Target, a DUF4936 family protein from Oxalobacteraceae (possibly one domain of it): MPELYVYYRAKSENAALVQARANYMQAQMARALGLPCFLKRRPAEKDGCHTWMEVYPAVPDGFEERLQSAVKEAGLLELTEGERHTEIFEDRSACA

Starting binder, a nanobody (VHH): EVQLVESGGGLVQAGGSLRLSCVASGIIDSDGALAWYRQPPGNERDWVATIGGSRTRYADSVKGRFTVSRDNAKNTLYLQMNSLEPEDTATYYCWDQDNQIWGQGTLVTVSS

Structure prediction before any mutation:
Amino acid sequence: MPELYVYYRAKSENAALVQARANYMQAQMARALGLPCFLKRRPAEKDGCHTWMEVYPAVPDGFEERLQSAVKEAGLLELTEGERHTEIFEDRSACA
Amino acid sequence: EVQLVESGGGLVQAGGSLRLSCVASGIIDSDGALAWYRQPPGNERDWVATIGGSRTRYADSVKGRFTVSRDNAKNTLYLQMNSLEPEDTATYYCWDQDNQIWGQGTLVTVSS
């Protein structure tokens, strides 16, 4: 199953709100879909913002549509500076 | 604060079975997502299985051999592992999604 990475910037003053809303969103998605979800952040801020990363290690078909709805419902977009950037990766390890 | 402790690991021959336990030392929601991961020697942590509310999912490599379950009265997550293969050798970790914490891990070694 592919991995989905989503990264975005948010004002450092909103770090607690970003973490709370993203954690809640991910907990609800994990309950509903039976999938693990992770949240990471660069330790240092730049230009008054942190860079956040959401990690979804095992995404089924239709996940991105579910995520888009969950993000809106969680009110996470209003805390984001600019856009959310999505990258999709597949495991290409020869030993897999 | 919730803490997770895995147990039940050990040495087992290929074709054998083991049951792992993960006991939570705090309050966890009966519908909260819990997962098993494993880290083979010298490799990254790989997802094994997740149990959510009523939905359960497995990695393709363990489907039909492993079963995840929970006993909410005991705050315990289980992983029943059948038809074990040497490739199942790893340290197994549980993950609590609501609290975003890992357990300490339990080592499973499958010998041929």
């Amino acid at each position: 199953m592919p991995e989905l990475y989503v990264y975005y910037r948010a004002k450092s003053e909103n770090a607690a709100l970003v973490q709370a809303r993203a954690n809640y969103m991910q907990a609800q998605m994990a309950r509903a879909l039976g999938l693990p979800c992770f949240l990471k952040r660069r330790p240092a801020e730049k230009d008054g913002c942190h860079t956040w990363m959401e990690v979804y290690p095992a995404v089924p078909d239709g996940f991105e549509e579910r995520l888009q709805s969950a993000v809106k419902e969680a009110g996470l977009l209003e805390l984001t500076e600019g856009e959310r950037h999505t990258e999709i990766f597949e495991d290409r390890s020869a030993c897999a | 604060e919730v803490q997770l402790v895995e147990s039940g690991g050990g040495l087992v021959q290929a074709g054998g079975s083991l049951r792992l336990s993960c006991v939570a030392s705090g309050i966890i929601d009966s519908d909260g997502a819990l997962a098993w991961y494993r880290q083979p020697p010298g490799n990254e942590r790989d997802w094994v299985a997740t149990i959510g509310g009523s939905r359960t999912r497995y990695a393709d490599s363990v489907k039909g051999r492993f079963t995840v379950s929970r006993d909410n009265a005991k705050n315990t997550l289980y992983l029943q592992m059948n038809s074990l293969e040497p490739e199942d050798t790893a340290t197994y970790y549980c993950w609590d999604q609501d609290n975003q914490i890992w357990g300490q891990g339990t080592l499973v070694t499958v010998s041929s």

The site runs from a helical stretch of the target (A22 to L33), through a loop (G34 to C37), into a strand (F38 and L39). The starting nanobody meets it with all three CDRs and with framework residues Y37, W47 and W102. Numbering is sequential along each chain, rather than by an antibody scheme.

All structures and binding effects here are computed, and none has been tested experimentally. Each variant is compared with the parent sequence, the best design up to that point, and every substitution is in the binder.

## Variant 1

What happens with S30P/A33L in CDR1 and Q100R in CDR3?

Prediction: A gain, and this becomes the parent sequence. Binder A33 packs only against target A30, whereas leucine also reaches G34, L35 and P36. Q100 grazes target N23 and Q26, while the longer arginine hydrogen-bonds to both. Position 30 makes no stable contact either way. Fuller nonpolar packing and the new hydrogen bonds are both plausible contributors.

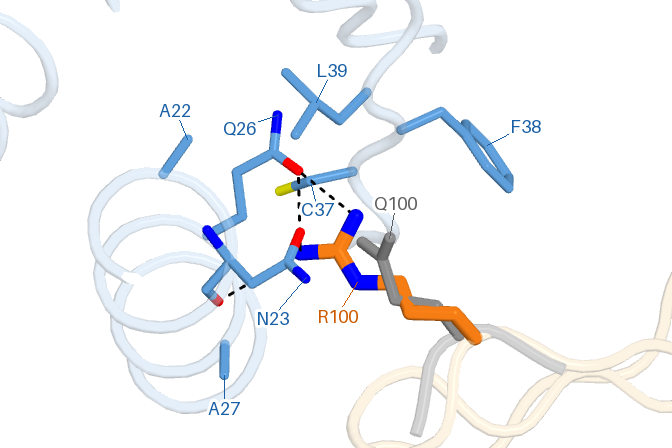
Q100R near target N23 and Q26, with the old side chain gray, the new one orange and target residues blue. Here and below, any dashes link polar atoms that lie close in one sampled model; the discussion ignores those that don't recur across predictions.

## Variant 2

How does R57L/D98I, in CDR2 and CDR3, fare?

Prediction: A large loss, with no reliable binding pose. In the parent sequence, R57 hydrogen-bonds to the backbone of target L33 and lies against G34 and L35, while D98 forms a salt bridge with target R31. Aliphatic side chains can supply neither polar interaction, which may explain the result.

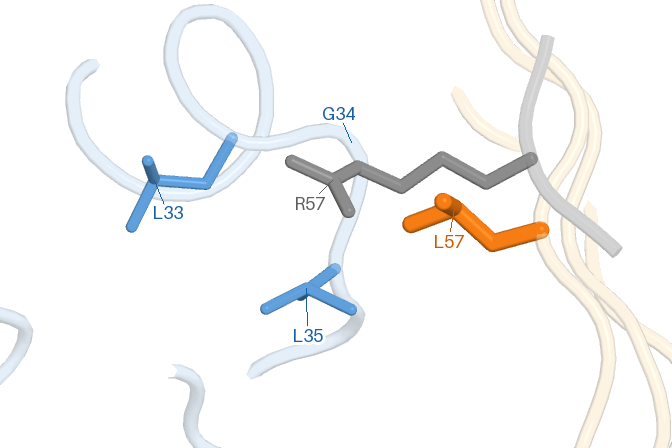
R57L beside target L33, G34 and L35.

## Variant 3

What follows from R55K/D98G, in CDR2 and CDR3?

Prediction: The pair brings a gain and is carried forward. R55's hydrogen bonds to the backbone of target A32 and L33 disappear, as does D98's salt bridge, and neither replacement makes a lasting contact. Elsewhere, binder A35 and W95 now pack against target P36, and R100 bonds to the target C37 backbone. This resettling may compensate, but the contacts offer no clear explanation.

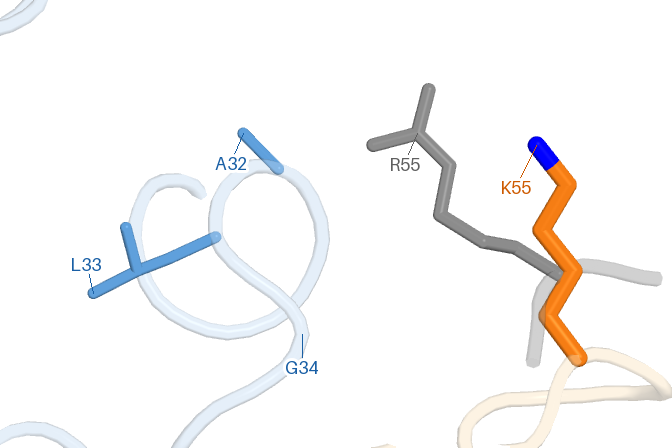
R55K near target A32, L33 and G34.

## Variant 4

What does D31P/T50I do in CDR1 and CDR2?

Prediction: The loss is large, and the complex cannot be placed with confidence. Binder D31 only brushes target R31, but T50 hydrogen-bonds to the target G34 backbone. Isoleucine lacks threonine's hydroxyl, and proline could separately distort CDR1.

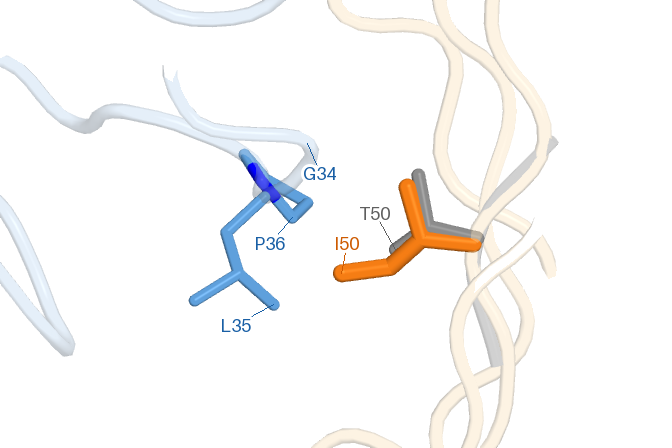
T50I overlaid on the parent pose, near target G34, L35 and P36.

## Variant 5

How does D29E/T50V/R100Y, spanning all three CDRs, compare?

Prediction: It comes out as a loss. E29 forms a salt bridge with target R31, which D29 hardly touches in this parent. V50 packs against target P36 but gives up the G34 hydrogen bond. Y100 lies against target N23, F38 and L39 and bonds to the L39 backbone, replacing arginine's bonds to N23, Q26 and C37. Binder R57 also loses its backbone bond. The forfeited hydrogen bonds seem to outweigh the additions.

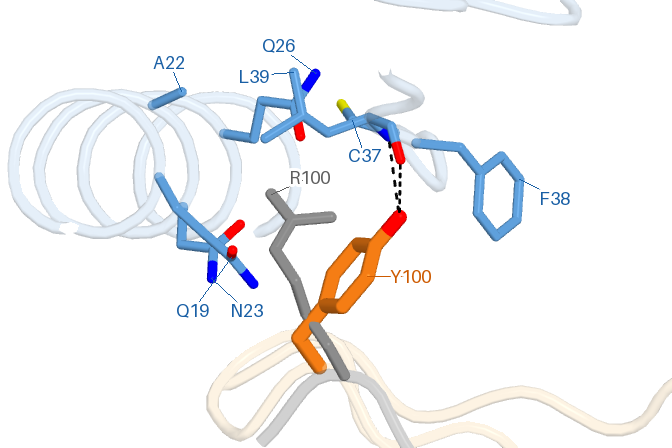
R100Y among target N23, Q26, F38 and L39.

## Variant 6

What about T50L/R57Y in CDR2 with R100M in CDR3?

Prediction: A large loss, leaving no credible pose. The original residues hydrogen-bond to target G34, to L33, and to N23, Q26 and C37, respectively. Leucine and methionine are poor substitutes for such donors, and tyrosine holds its hydroxyl on a rigid ring. Any of the three could be responsible.

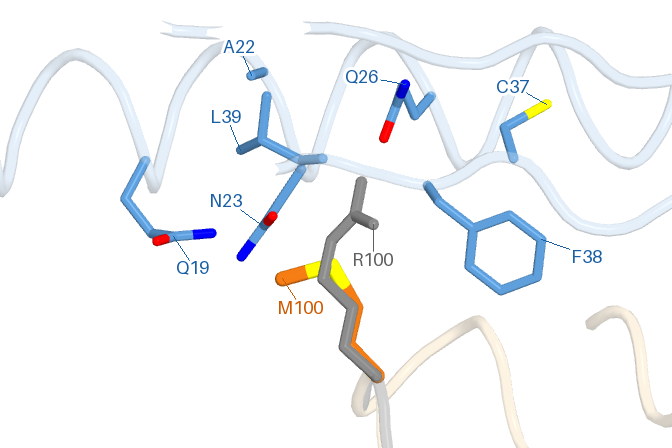
R100M overlaid on the parent pose, near target N23, Q26 and C37.

## Variant 7

What is the effect of D29L/L33M, both in CDR1?

Prediction: Binding shows a large loss, and the pose is uncertain. Binder L33 fits against target A30 and G34 to P36, where unbranched, flexible methionine may sit less well. D29L also removes a negative charge near target R31, although that contact is faint in this parent.

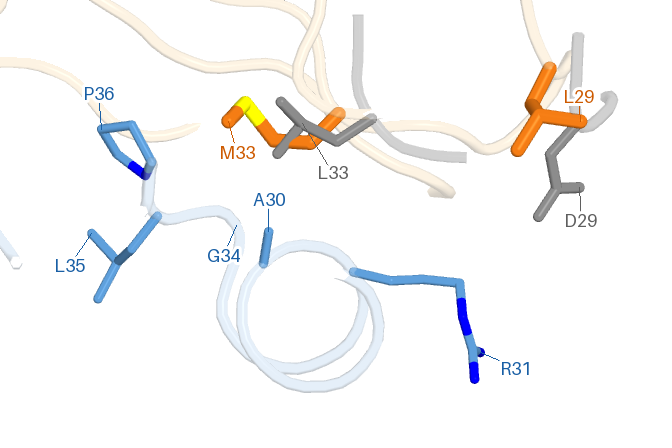
L33M and D29L near target A30, R31 and G34 to P36.

## Variant 8

Where does A35F/R57M/Q97I, one substitution per CDR, lead?

Prediction: To a large loss, without a dependable pose. Binder A35 rests against target P36, where phenylalanine may be too bulky. Q97 packs against target A30 and C37 and hydrogen-bonds to the C37 backbone. Isoleucine has no side-chain amide to offer there, and methionine cannot reproduce R57's bond to target L33.

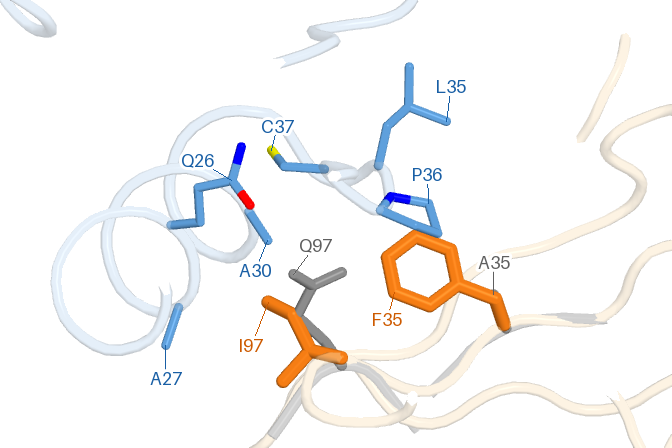
Q97I and A35F overlaid on the parent pose, near target A30, P36 and C37.

## Variant 9

How does the binder respond to D29N/T50I/R100K, across the three CDRs?

Prediction: With a large loss and no convincing pose. N29 removes a charge near target R31, and I50 again removes the hydroxyl beside target G34. K100 stays positive, but its amine may not span target N23, Q26 and C37 as arginine's broad guanidinium does. Lysine's own effect cannot be separated from the others.

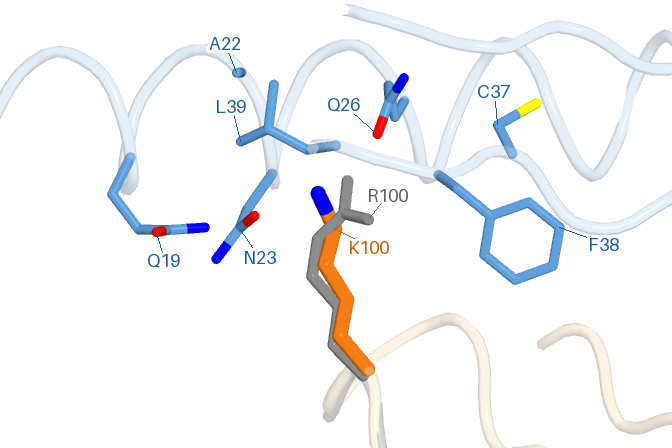
R100K overlaid on the parent pose, near target N23, Q26 and C37.

## Variant 10

What comes of I28L/G52A/G98D, in CDR1, CDR2 and CDR3?

Prediction: A gain results, making this the new parent sequence. D98 restores the salt bridge with target R31 that glycine cannot form. A52 lightly touches target A30, R31 and G34, while position 28 remains without a stable contact. Binder R100 adds a bond to the target N23 backbone, though some packing on the target loop is lost. The salt bridge may help, but an earlier variant gained while losing it, so its share is uncertain.

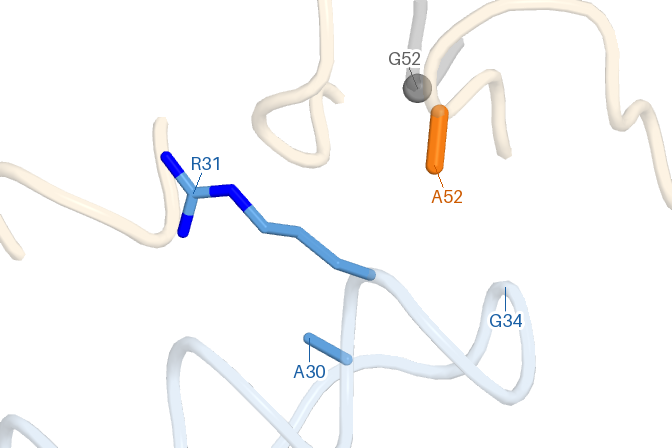
G52A near target A30, R31 and G34.

## Variant 11

What happens with D29Y/G32D in CDR1 and R100T in CDR3?

Prediction: This combination gives a loss. D29 forms a salt bridge with target R31 in the current parent, whereas tyrosine makes no steady contact. D32, like glycine, only skims R31. T100 scarcely reaches target N23 and appears too short to replace arginine's hydrogen bonds to N23 and Q26.

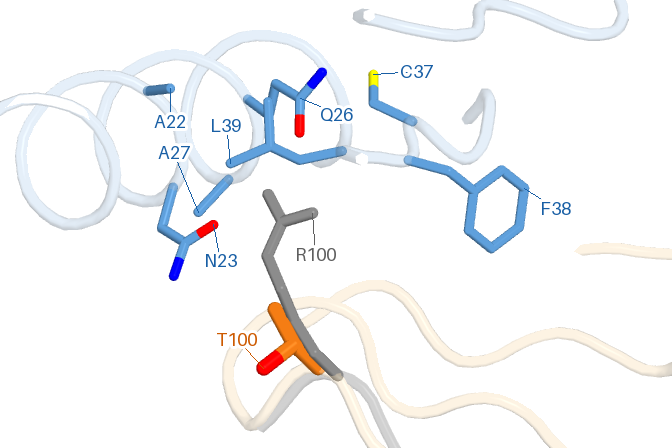
R100T near target N23 and Q26.

## Variant 12

How does G32A/R57F, in CDR1 and CDR2, perform?

Prediction: No trustworthy pose emerges, and the loss is large. Phenylalanine cannot donate R57's hydrogen bond to the target L33 backbone, a likely cost. Binder G32 has little contact with the target, but alanine could still restrict the shape of CDR1.

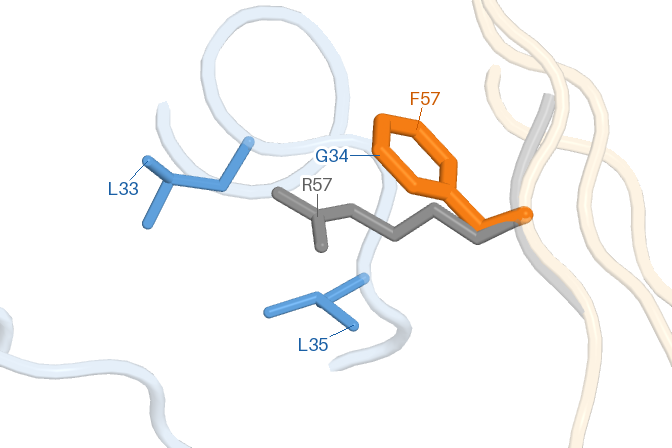
R57F overlaid on the parent pose, beside target L33, G34 and L35.

## Variant 13

What does D29T/T50Y/R100Y, spread over the three CDRs, change?

Prediction: It produces a large loss. T29 keeps only slight contact with target R31 in place of a salt bridge. Y50 packs against target L35 and P36 without the G34 hydrogen bond, and binder Y37 loses contact with P36. Y100 again trades the bonds to target N23 and Q26 for contacts with F38 and L39. Aromatic packing apparently fails to repay the lost polar interactions.

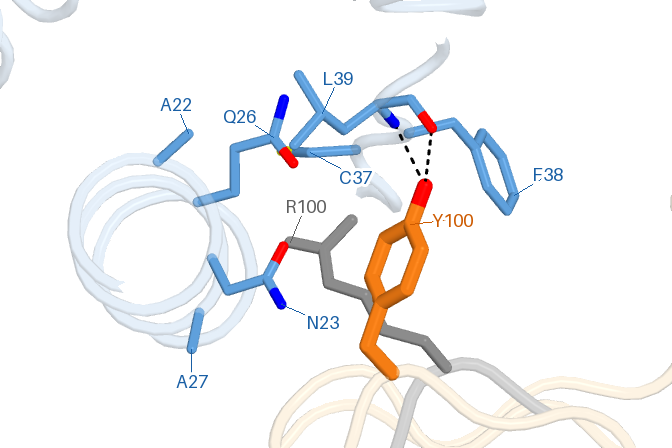
R100Y beside target N23, Q26, F38 and L39.

## Variant 14

What about D29Y/L33F in CDR1 with Q97L in CDR3?

Prediction: A large loss, with the pose unresolved. Y29 lacks the charge to pair with target R31, and L97 lacks glutamine's amide beside target C37. Phenylalanine may also crowd the space that binder L33 fills between target A30 and P36.

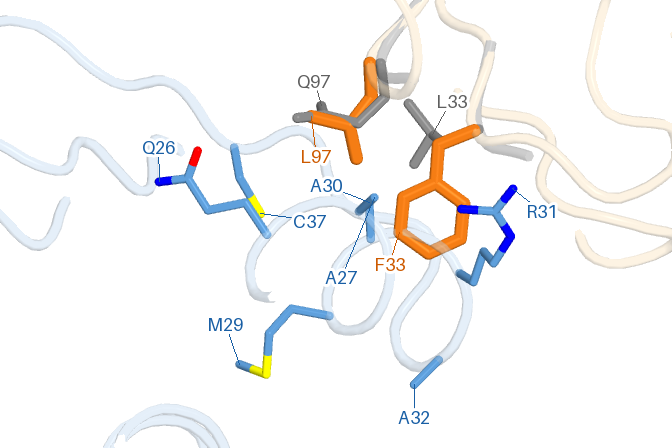
L33F and Q97L overlaid on the parent pose, near target A30, R31 and C37.

## Variant 15

What is the outcome of D98M/R100I, both in CDR3?

Prediction: The pair incurs a large loss. M98 gives up the salt bridge with target R31 and only grazes A27. I100 packs against target N23 but makes none of arginine's hydrogen bonds. Binder K55 picks up packing on target L33, seemingly too little to compensate. This face of the helix appears to favor polar partners.

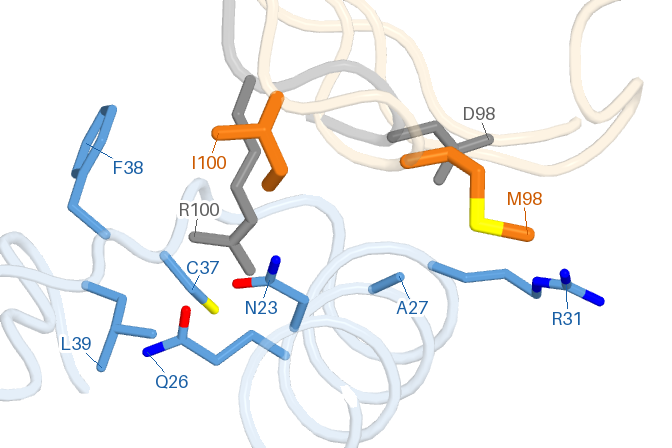
R100I and D98M near target N23, Q26, A27 and R31.

## Variant 16

How does R57Y in CDR2 fare with D98Y/R100A in CDR3?

Prediction: It suffers a large loss and has no well-defined pose. The substitutions replace the side chains that bond to the target L33 backbone, to R31, and to N23 and Q26. Losing polar anchors so widely probably leaves too little to orient the binder.

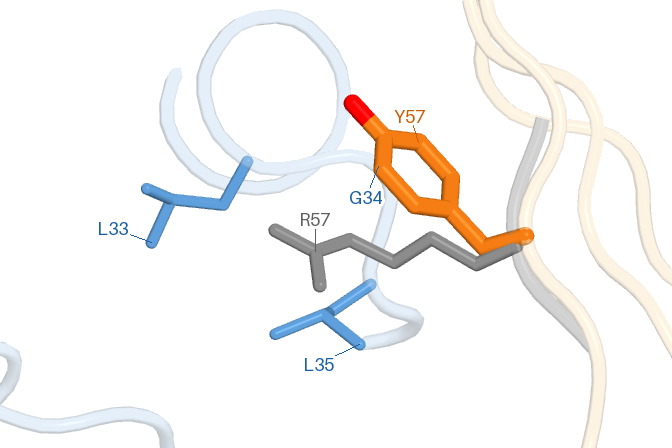
R57Y overlaid on the parent pose, beside target L33, G34 and L35.

## Variant 17

What follows from G32N/L33V in CDR1 and D98F in CDR3?

Prediction: A large loss follows. The shorter V33 keeps target A30 but no longer reaches G34, L35 or P36. F98 packs against target R31 without a salt bridge, and N32 loses glycine's faint contact there. Binder D29's salt bridge, T50's hydrogen bond and Y37's contact with target P36 also vanish, suggesting a wider loosening.

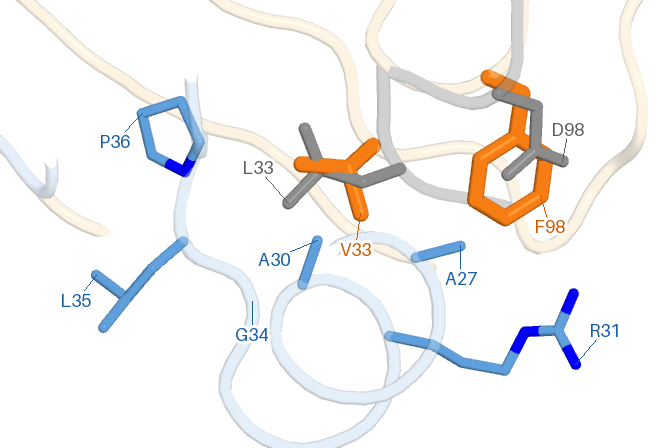
L33V and D98F near target A30, R31 and G34 to P36.

## Variant 18

What happens with K55R/R57A in CDR2 and D98E in CDR3?

Prediction: The result is a large loss, with no reliable pose. K55 barely meets target R31 and A32, and E98 retains the charge of the aspartate that pairs with R31. That makes R57A the likeliest cause, since alanine removes the side chain lying along target L33 to L35, though it is not tested alone.

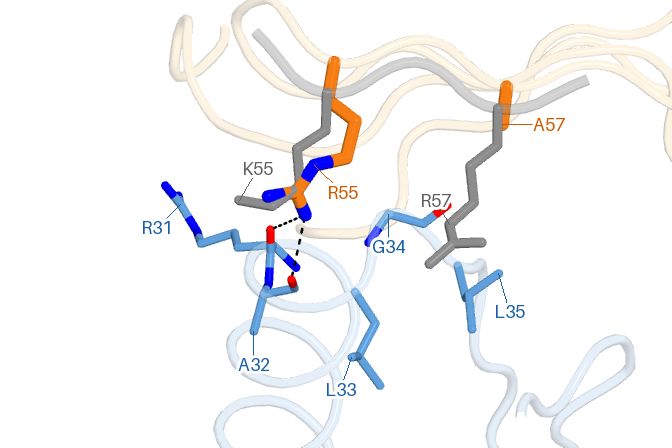
K55R and R57A near target R31 to L35.

## What the target wants

The best design is variant 10, which differs from the start by I28L/S30P/A33L/G52A/R55K/Q100R. It shows a large predicted gain over the starting nanobody, with moderate confidence in the modeled interface.

Final sequence: EVQLVESGGGLVQAGGSLRLSCVASGILDPDGLLAWYRQPPGNERDWVATIAGSKTRYADSVKGRFTVSRDNAKNTLYLQMNSLEPEDTATYYCWDQDNRIWGQGTLVTVSS

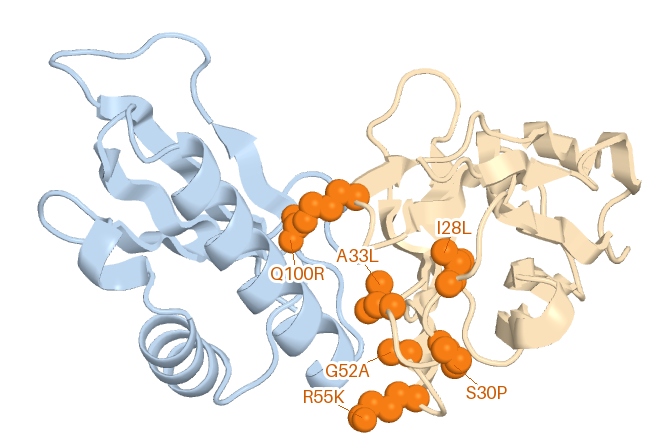
The final complex, with the target pale blue, the binder pale orange and side chains that differ from the start as orange spheres.

Because substitutions always come in groups, preferences at single positions are inferences. Along the target helix, the predictions favor arginine at binder position 100, hydrogen-bonding to target N23 and Q26. They also favor aspartates at 29 and 98 facing target R31, although glycine at 98 is tolerated in one variant.

At the target loop, they favor partners for the exposed backbone: binder R57 for target L33, T50 for G34 and Q97 for C37. Leucine at binder position 33 appears the right size to pack from target A30 to P36. Binder Y37, W95 and W102, never varied, provide aromatic packing against target F38.

The main thing to avoid is trading these polar anchors for hydrophobic bulk. Every variant that replaces binder T50, R57, Q97, L33 or R100 gives a predicted loss, even where it adds packing.